Shaping a nanobody to ribosomal protein bS20

A phenylalanine stands out on one helix of the small ribosomal subunit protein bS20 from a Hydrogenedentes bacterium, an aromatic ring in a protein rich in lysine and alanine. Nearby lie a pair of valines and a pair of aspartates. This is the surface facing our binder, a 123-residue nanobody. Nothing here is measured in a lab: every structure and every effect on binding is a model's prediction.

Target sequence: MANIKSQEKRNRTNELARQRNMAVRSKMKTFVKAAEQAIVGGGDDTAVVVTKAISEIDRAAAKGVIHKNSAARKKASLQLQLSKKSAS

Starting nanobody: QVQLQESGGGLVQAGSSLRLACAATGSGFSEYIMGWYRQAPGKQRGMVAIIIDEGRIKYADSVKGRFTISRDNAKNTVYLQMNSLKPEDTATYYCHALYLTAYGGSYRRSSYWGQGTQVTVSS

Predicted starting complex, target first:
Amino acid sequence: MANIKSQEKRNRTNELARQRNMAVRSKMKTFVKAAEQAIVGGGDDTAVVVTKAISEIDRAAAKGVIHKNSAARKKASLQLQLSKKSAS
Amino acid sequence: QVQLQESGGGLVQAGSSLRLACAATGSGFSEYIMGWYRQAPGKQRGMVAIIIDEGRIKYADSVKGRFTISRDNAKNTVYLQMNSLKPEDTATYYCHALYLTAYGGSYRRSSYWGQGTQVTVSS
């Protein structure tokens, strides 16, 4: 009886965490894509869009949604793309 | 959906300080990423400082340690404190507001600019 209730509570908690993690990951992916598009298209606000994407990558890493090494690679990729566009 | 008005510019000598203010009208100010940009004659408009959600701040390297951005959501205002001004800081300073949101794998970006305030730093 008590064991069954504990497992049901744990299962419900695990599902809520999965849904939260999916939402965080999806938002991060959306802003990363937005930053890549802004770099290609140019514009005065490209730096702001890139900075927002970096913030969402950091948020995802802080919540454990992505590994810190993956976060570092994603941020480095955006910074490199930005520097190549500025050099053009 | 937002209108921006800069103030506080002027002519000052090198080493002086100025404080710029940007008043925003419209709703949802706290949801905007606010920033200051500047443009000197013959140059491209460049980022000076931005303040994003949760108070994360980024500065251009050329102003780091001398300029401070802040915001007051109750007054719908963003500020730029400019210390130790140099002739190279001479420019028109623009306030910028960015609304940035994501819905189901797509995002919306709305960008608003003020008319600018002139800062001139004489040597």

Numbering runs sequentially along each chain, without an antibody scheme. Every substitution is in the binder, and each trial is compared with the reference, the best design so far.

The first trial is I33L+I50T. The binder's Ile33, in CDR1, rests on the target's Val48 and Lys52, and its Ile50, in CDR2, on Val48 and Thr51. In prediction, the variant looks like neither a better nor a worse binder, so the reference stays. Leucine keeps the same partners, while threonine keeps only Val48. Both sites seem to tolerate modest changes of shape.

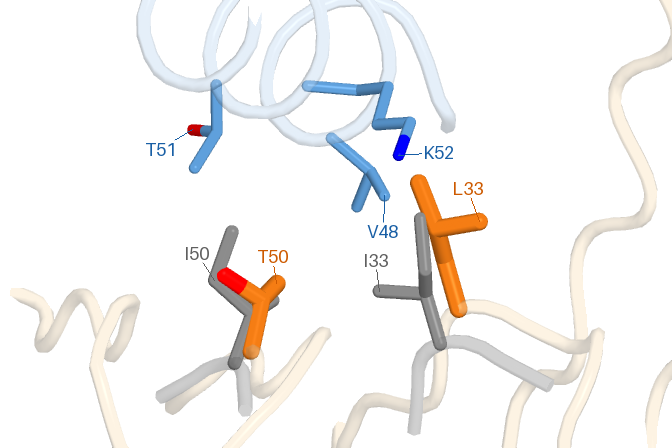
I33L+I50T beside target Val48, Thr51 and Lys52, with old side chains gray, new ones orange and target residues blue. These views use one predicted model apiece and draw its polar contacts as dashes; the text goes by what most predictions agree on, which may be fewer bonds.

Next comes R56N+R109K. Arg56 in CDR2 lies against the target's Ser55 and forms a salt bridge with Asp58, while Arg109 in CDR3 pairs with the target's Asp45. The predicted result is an improvement, and this becomes the reference. Asn56 gives up its salt bridge, Lys109 keeps its own, and the pose shifts. The binder's Ile52 reaches target Ser55 and its Tyr107 hydrogen-bonds to Asp45, though salt bridges to target Asp44 and Lys52 disappear. The gain may come from the new seating as a whole.

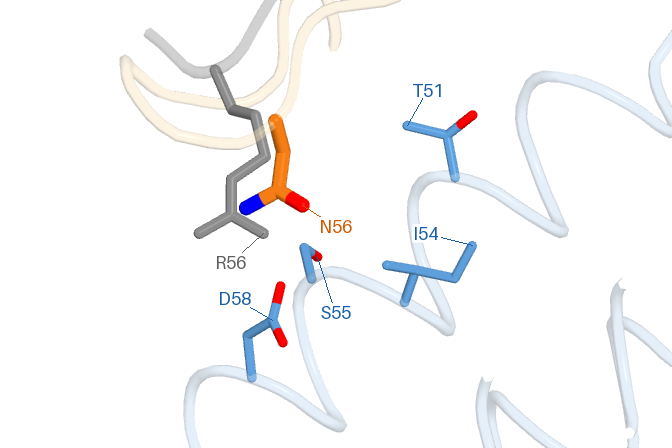
R56N with target Thr51, Ile54, Ser55 and Asp58.

L100Y+G105W changes CDR3, where Leu100 nestles among the target's Phe31, Val49 and Lys52, and Gly105 grazes Lys33, Ala34 and Gln37. Predicted affinity sinks below the reference. The model cannot place this variant reliably. A hydroxyl in a greasy spot could be costly, as could a bulky ring replacing a flexible glycine.

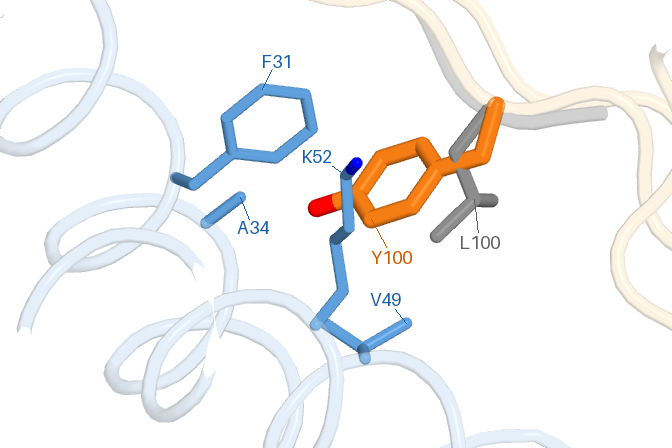
L100Y with target Phe31, Ala34, Val49 and Lys52.

In I52F+N56H+Y107N, the binder's Ile52 starts against target Thr51, Lys52 and Ser55, Asn56 against Ser55, and Tyr107 across Ala34, Val49 and Asp45. The variant behaves in the model as a severely compromised binder. No dependable pose emerges. Crowding in CDR2 and the loss of tyrosine's broad surface are both plausible causes.

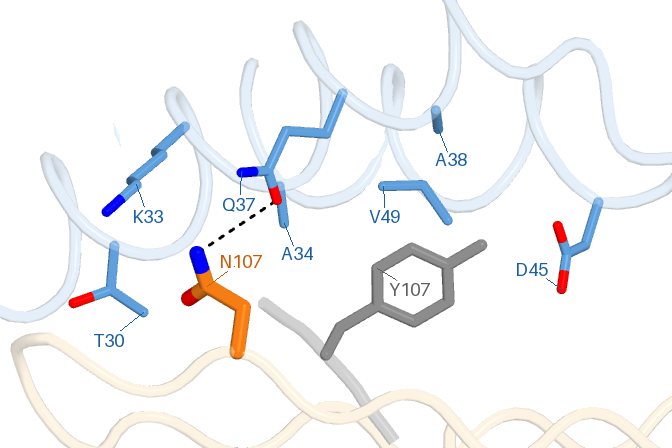
Y107N amid target Ala34, Gln37, Asp45 and Val49.

I33Q+L98E replaces two side chains that cover the target's Val48, with Ile33 also touching Lys52. Carrying these, the binder is expected to attach less firmly. Gln33 makes no lasting contact, Glu98 only skims the valine, and the binder's Ile50 pulls away too. New polar contacts with target Lys27 and Ser55 apparently cannot make up for uncovering a hydrophobic patch.

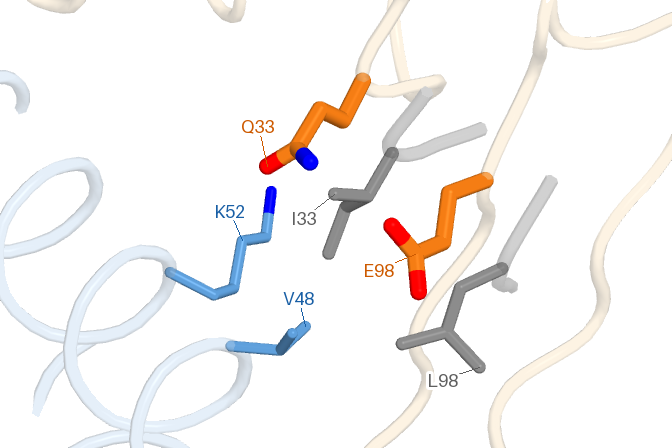
I33Q+L98E beside target Val48 and Lys52.

I33E+L98W swaps the same two neighbors of the target's Val48. This variant looks, computationally, about as good as the reference, which stays. Glu33 leaves the valine but forms a salt bridge with target Lys52, while Trp98 maintains the cover. A polar residue at 33 may be affordable when it finds a partner and position 98 still shields Val48.

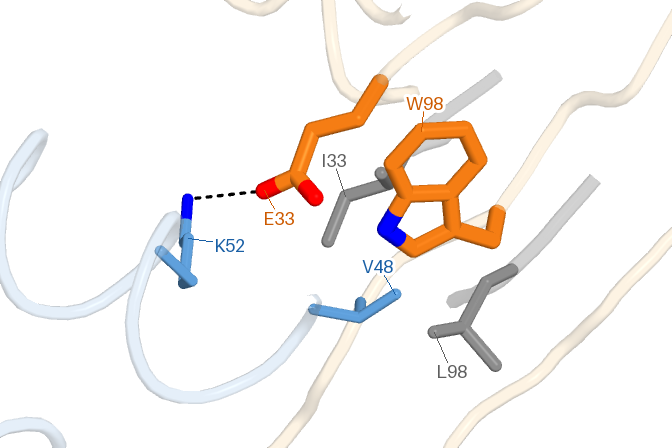
I33E+L98W beside target Val48 and Lys52.

L100N+G105K alters the leucine among target Phe31, Val49 and Lys52, and the glycine near Lys33. The prediction is a large regression, with no trustworthy placement on the target. Asparagine is a poor match for nonpolar neighbors, and the added lysine could be repelled by the target's Lys33. Either might do the damage.

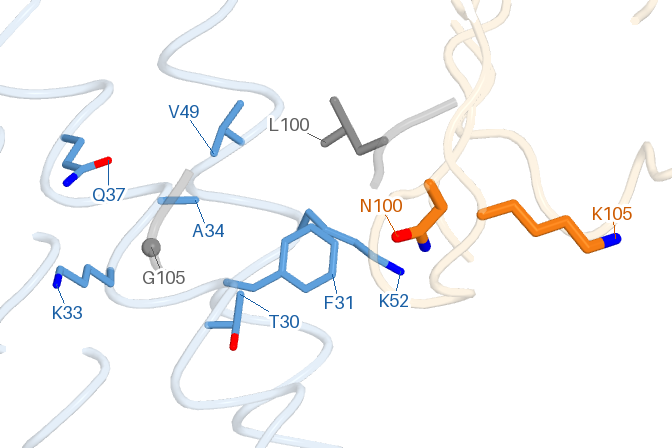
L100N+G105K laid onto the earlier design's pose, near target Phe31, Lys33, Val49 and Lys52.

With I50Y+Y107K, the binder changes Ile50, which sits on target Val48 and Thr51, and Tyr107, which spans Ala34, Asp45 and Val49. Modelled affinity stays roughly level, and neither substitution is kept. Tyr50 retains both partners and hydrogen-bonds to Thr51. Lys107 forms a salt bridge with Asp45 and still reaches Val49, suggesting that a long, charged chain can do much of tyrosine's job.

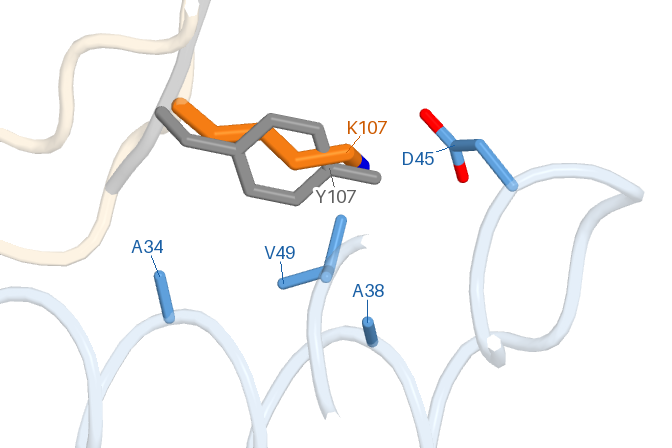
Y107K with target Ala34, Ala38, Asp45 and Val49.

A102F+G105S+S106T reworks the middle of CDR3. Ala102 touches the target's Thr30 and Phe31, while Gly105 and Ser106 brush Ala34 and Gln37. The variant is modelled as a compromised binder, and its position is uncertain. Phenylalanine may be too large for alanine's spot, or the loop may need its glycine, which is replaced in each poorly ranked variant at 105.

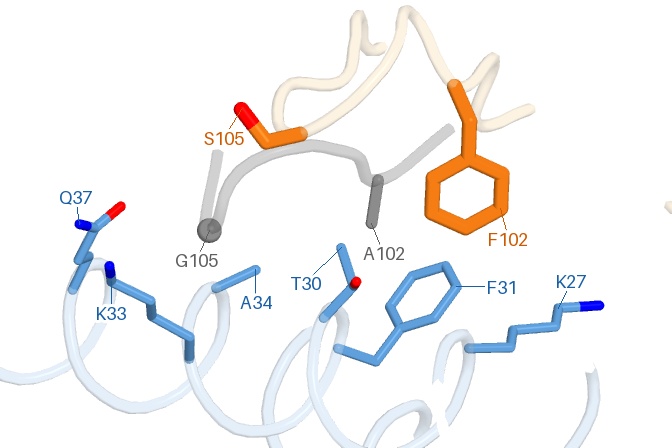
A102F+G105S laid onto the earlier design's pose, near target Thr30, Phe31, Ala34 and Gln37.

I52D+K58Y returns to CDR2, where Ile52 meets the target's Thr51, Lys52 and Ser55, and Lys58 leans on Ala47. With this pair, the binder is predicted to attach far less firmly. There is no reliable complex to inspect. Burying an aspartate against the helix could be expensive, and a rigid ring may not fit where lysine does.

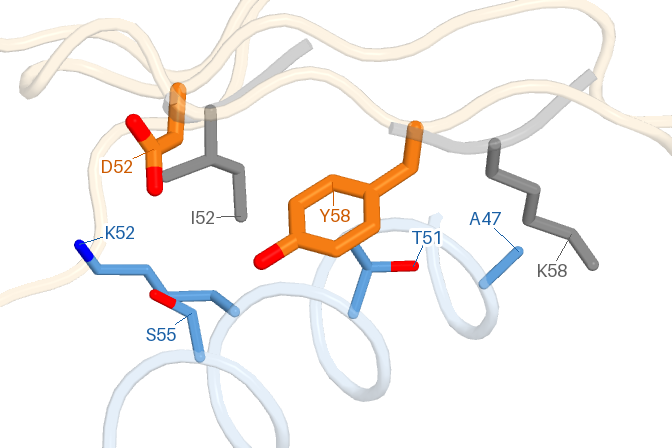
I52D+K58Y with target Ala47, Thr51, Lys52 and Ser55.

K58R+L98F changes that same lysine by target Ala47, along with the leucine on target Val48. It looks like a better binder in the prediction and takes over as the reference. Arg58 moves to Thr51, and Phe98 spreads across Asp45, Val48 and Val49. The binder's Met47 and Ile50 now meet Ala47, though its Tyr107 lets go of Asp45. Broader nonpolar coverage is a likely explanation.

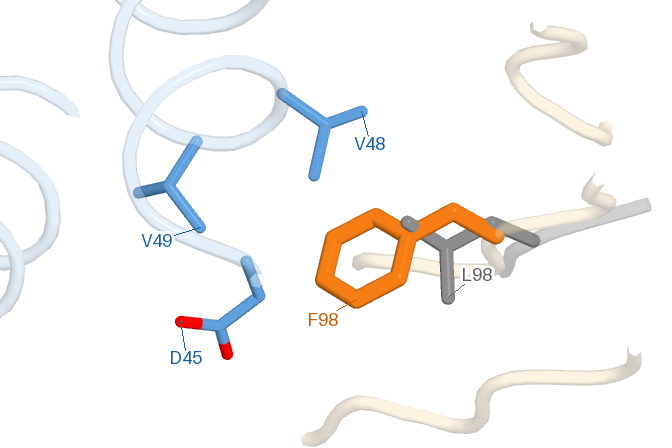
L98F with target Asp45, Val48 and Val49.

In I33L+N56R+G104N, Ile33 begins on the target's Val48 and Lys52, Asn56 on Ser55, and Gly104 without a regular partner. The computed result is a regression. Leu33 keeps its contacts, Arg56 hydrogen-bonds to Ser55 and Asn104 stays clear, while the binder's Ile52 slips off target Lys52. These small differences do not explain the decline.

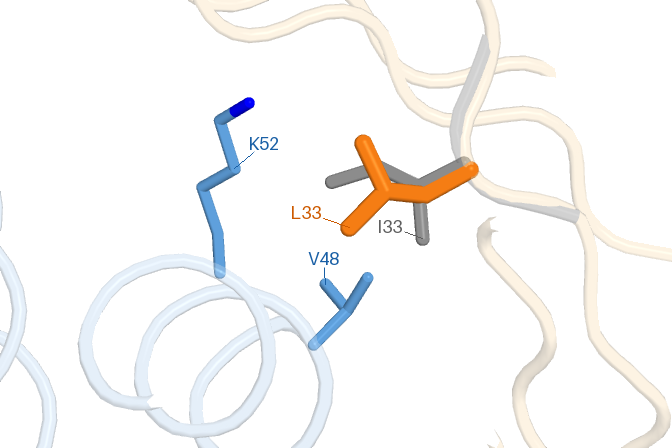
I33L beside target Val48 and Lys52.

R58I+T101S replaces the arginine lying on the target's Thr51 and a threonine at the fringe of its Phe31. Predicted affinity falls far below the reference, and the model finds no convincing pose. The arginine is the likelier loss, since a short, branched isoleucine has neither its reach nor its polar tip.

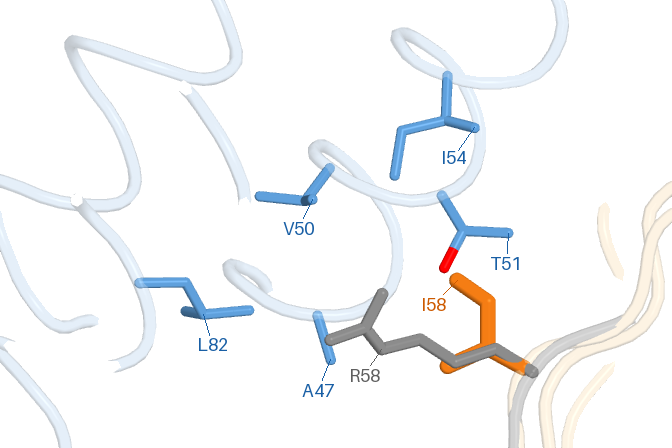
R58I laid onto the earlier design's pose, near target Ala47, Thr51 and Ile54.

H96I+L100F pairs a CDR3 histidine that has no consistent target contact with the leucine among target Phe31, Val49 and Lys52. The variant behaves as an improved binder in the model and becomes the reference. Phe100 keeps those partners and adds Val48, while the binder's Phe98 withdraws from Asp45 and Val49. The ring plausibly fills this nonpolar space better, although Ile96, still off the target, could help indirectly.

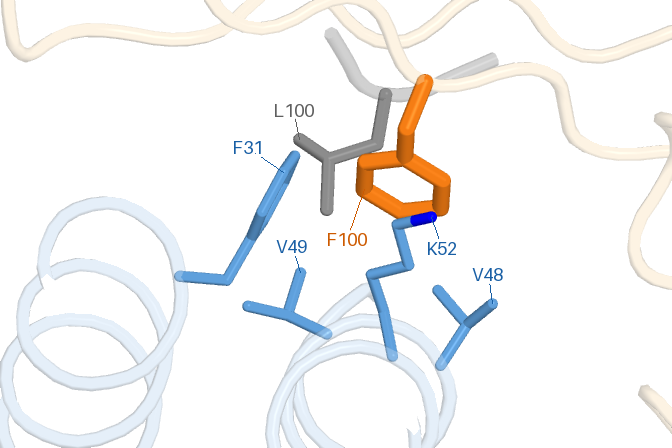
L100F with target Phe31, Val48, Val49 and Lys52.

T101S+S111A trims two CDR3 residues: Thr101 just grazes the target's Phe31, and Ser111 has no stable partner. The binder is expected to attach about as firmly as before, so the reference stands. Contacts at both positions are unchanged. Seeing T101S tolerated here strengthens the suspicion that R58I caused the earlier drop.

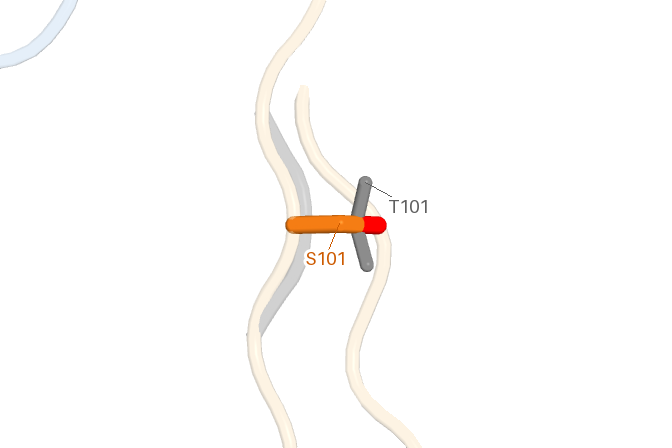
T101S, with no target residue close enough to be drawn.

I52A+S106K changes Ile52, now resting only on the target's Thr51, and Ser106, at the edge of its Thr30. The variant looks like a better binder by prediction, and both substitutions carry forward. Ala52 and Lys106 touch the target only lightly, but the binder's Glu54 gains a hydrogen bond to target Ser55, and its Asn56 one to Asp58. A smaller residue at 52 may let CDR2 settle against the helix.

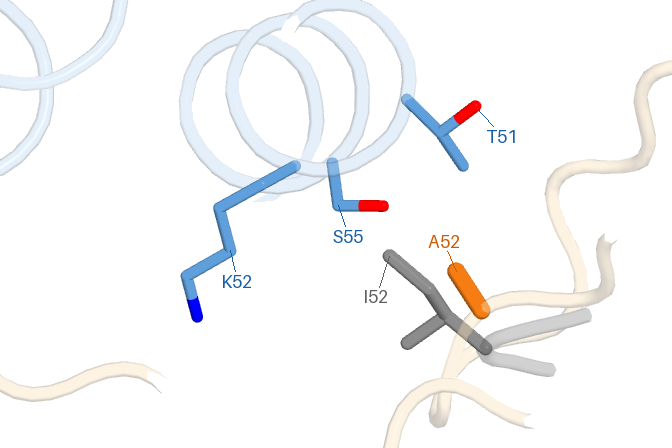
I52A with target Thr51, Lys52 and Ser55.

Next is E54P+F98A+A102V. Glu54 hydrogen-bonds to the target's Ser55 but lies near the like charge of Asp58, Phe98 rests on Val48, and Ala102 on Phe31. The model predicts an improvement, making this the reference. Pro54 leaves the target, Ala98 hardly reaches Val48, and Val102 meets both Lys27 and Phe31. The binder's Tyr37 and Asn56 hydrogen-bond to the target backbone at Asp44 and Thr51, respectively. Relief of repulsion and a closer fit may both contribute, and a large residue at 98 seems dispensable in this setting.

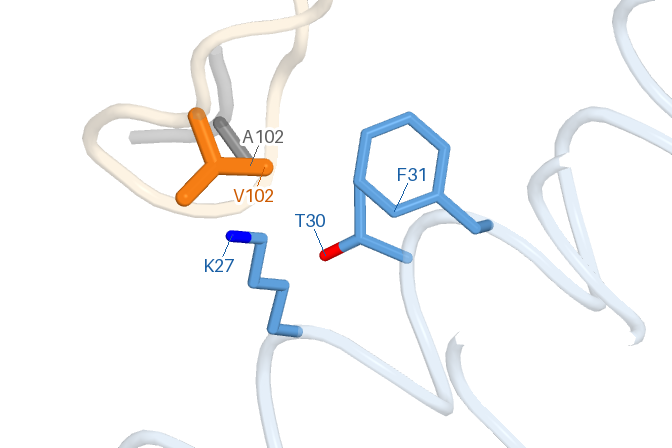
A102V with target Lys27, Thr30 and Phe31.

I33Y+Y107W enlarges Ile33, which covers the target's Val48, Thr51 and Lys52, and Tyr107, which lies on Phe31 and Ala34. Computed affinity drops below the reference. Tyr33 gains a hydrogen bond to Ser55 but abandons Val48, while Trp107 finds no new partner. Trading away cover on the valine may be the cost, though the tryptophan could share the blame.

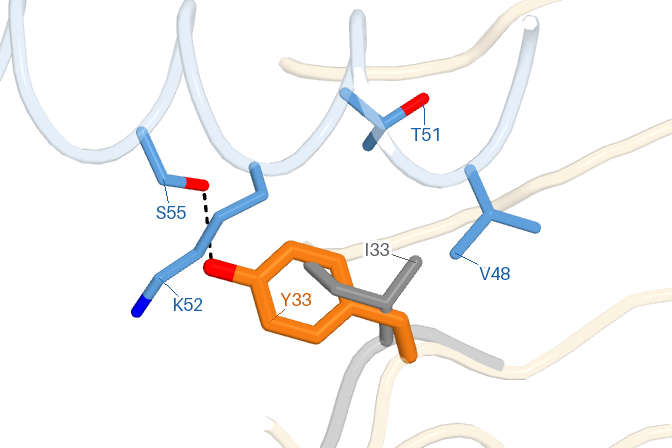
I33Y with target Val48, Thr51, Lys52 and Ser55.

F100W+Y107M changes two rings beside the target's Phe31, with Phe100 also on Val48 and Lys52, and Tyr107 on Ala34. The variant is predicted to be a compromised binder. Trp100 adds Val49, and Met107 swaps Ala34 for Thr30. Elsewhere, the binder's Arg58 loses a hydrogen bond to target Thr51 and its Val102 leaves Lys27, hinting that the new shapes unsettle the wider interface.

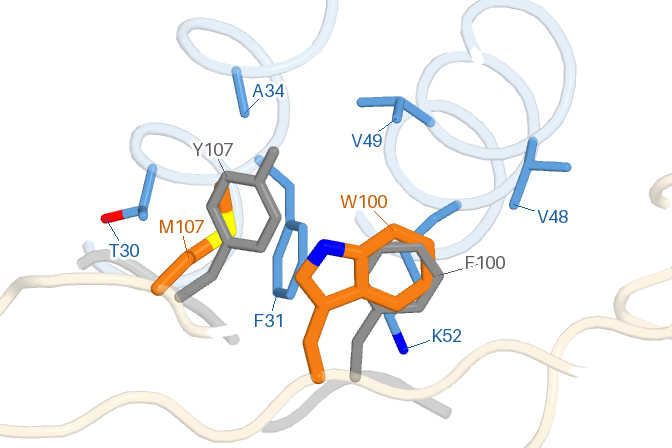
F100W+Y107M among target Thr30, Phe31, Ala34, Val48, Val49 and Lys52.

The best design overall is the one from the E54P+F98A+A102V trial. It ranks far above the start and has a confidently predicted interface. Relative to the starting nanobody, it carries I52A+E54P+R56N+K58R+H96I+L98A+L100F+A102V+S106K+R109K.

Final nanobody: QVQLQESGGGLVQAGSSLRLACAATGSGFSEYIMGWYRQAPGKQRGMVAIIADPGNIRYADSVKGRFTISRDNAKNTVYLQMNSLKPEDTATYYCIAAYFTVYGGKYRKSSYWGQGTQVTVSS

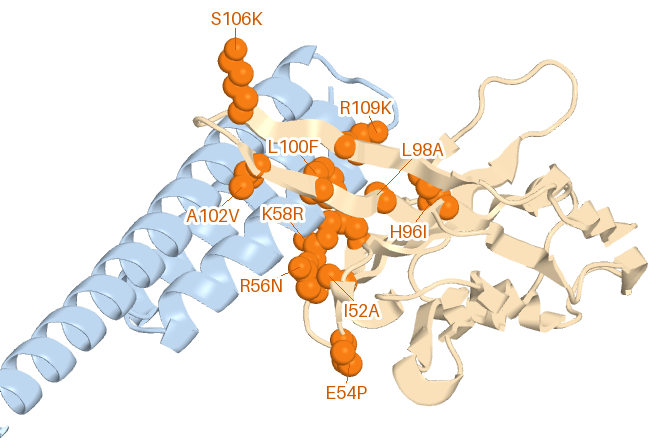
The whole final complex, with the target pale blue, the binder pale orange and side chains that differ from the start as orange spheres.

Because the substitutions come in groups, the lesson for any single position is an inference. Above all, the predictions favor well-fitted nonpolar cover for the target's Phe31 and Val48. The binder's Phe100 bridges the two, Val102 and Tyr107 flank Phe31, and Ile33 and Ile50 cover Val48 and Thr51.

Around that center, they favor a positive side chain at binder position 109 for the target's Asp45, with framework Arg45 and Tyr37 engaging target Asp44. In CDR2, they favor a small residue at 52, asparagine at 56 and a long, basic side chain at 58, the last two hydrogen-bonding to the target's Thr51.

The predictions discourage leaving target Val48 uncovered, and possibly placing an acid near target Asp58. On the binder, they disfavor variants with asparagine, tyrosine or tryptophan at 100, phenylalanine at 102, a bulky or acidic residue at 52, isoleucine or tyrosine at 58, or any of the tested replacements for Gly105.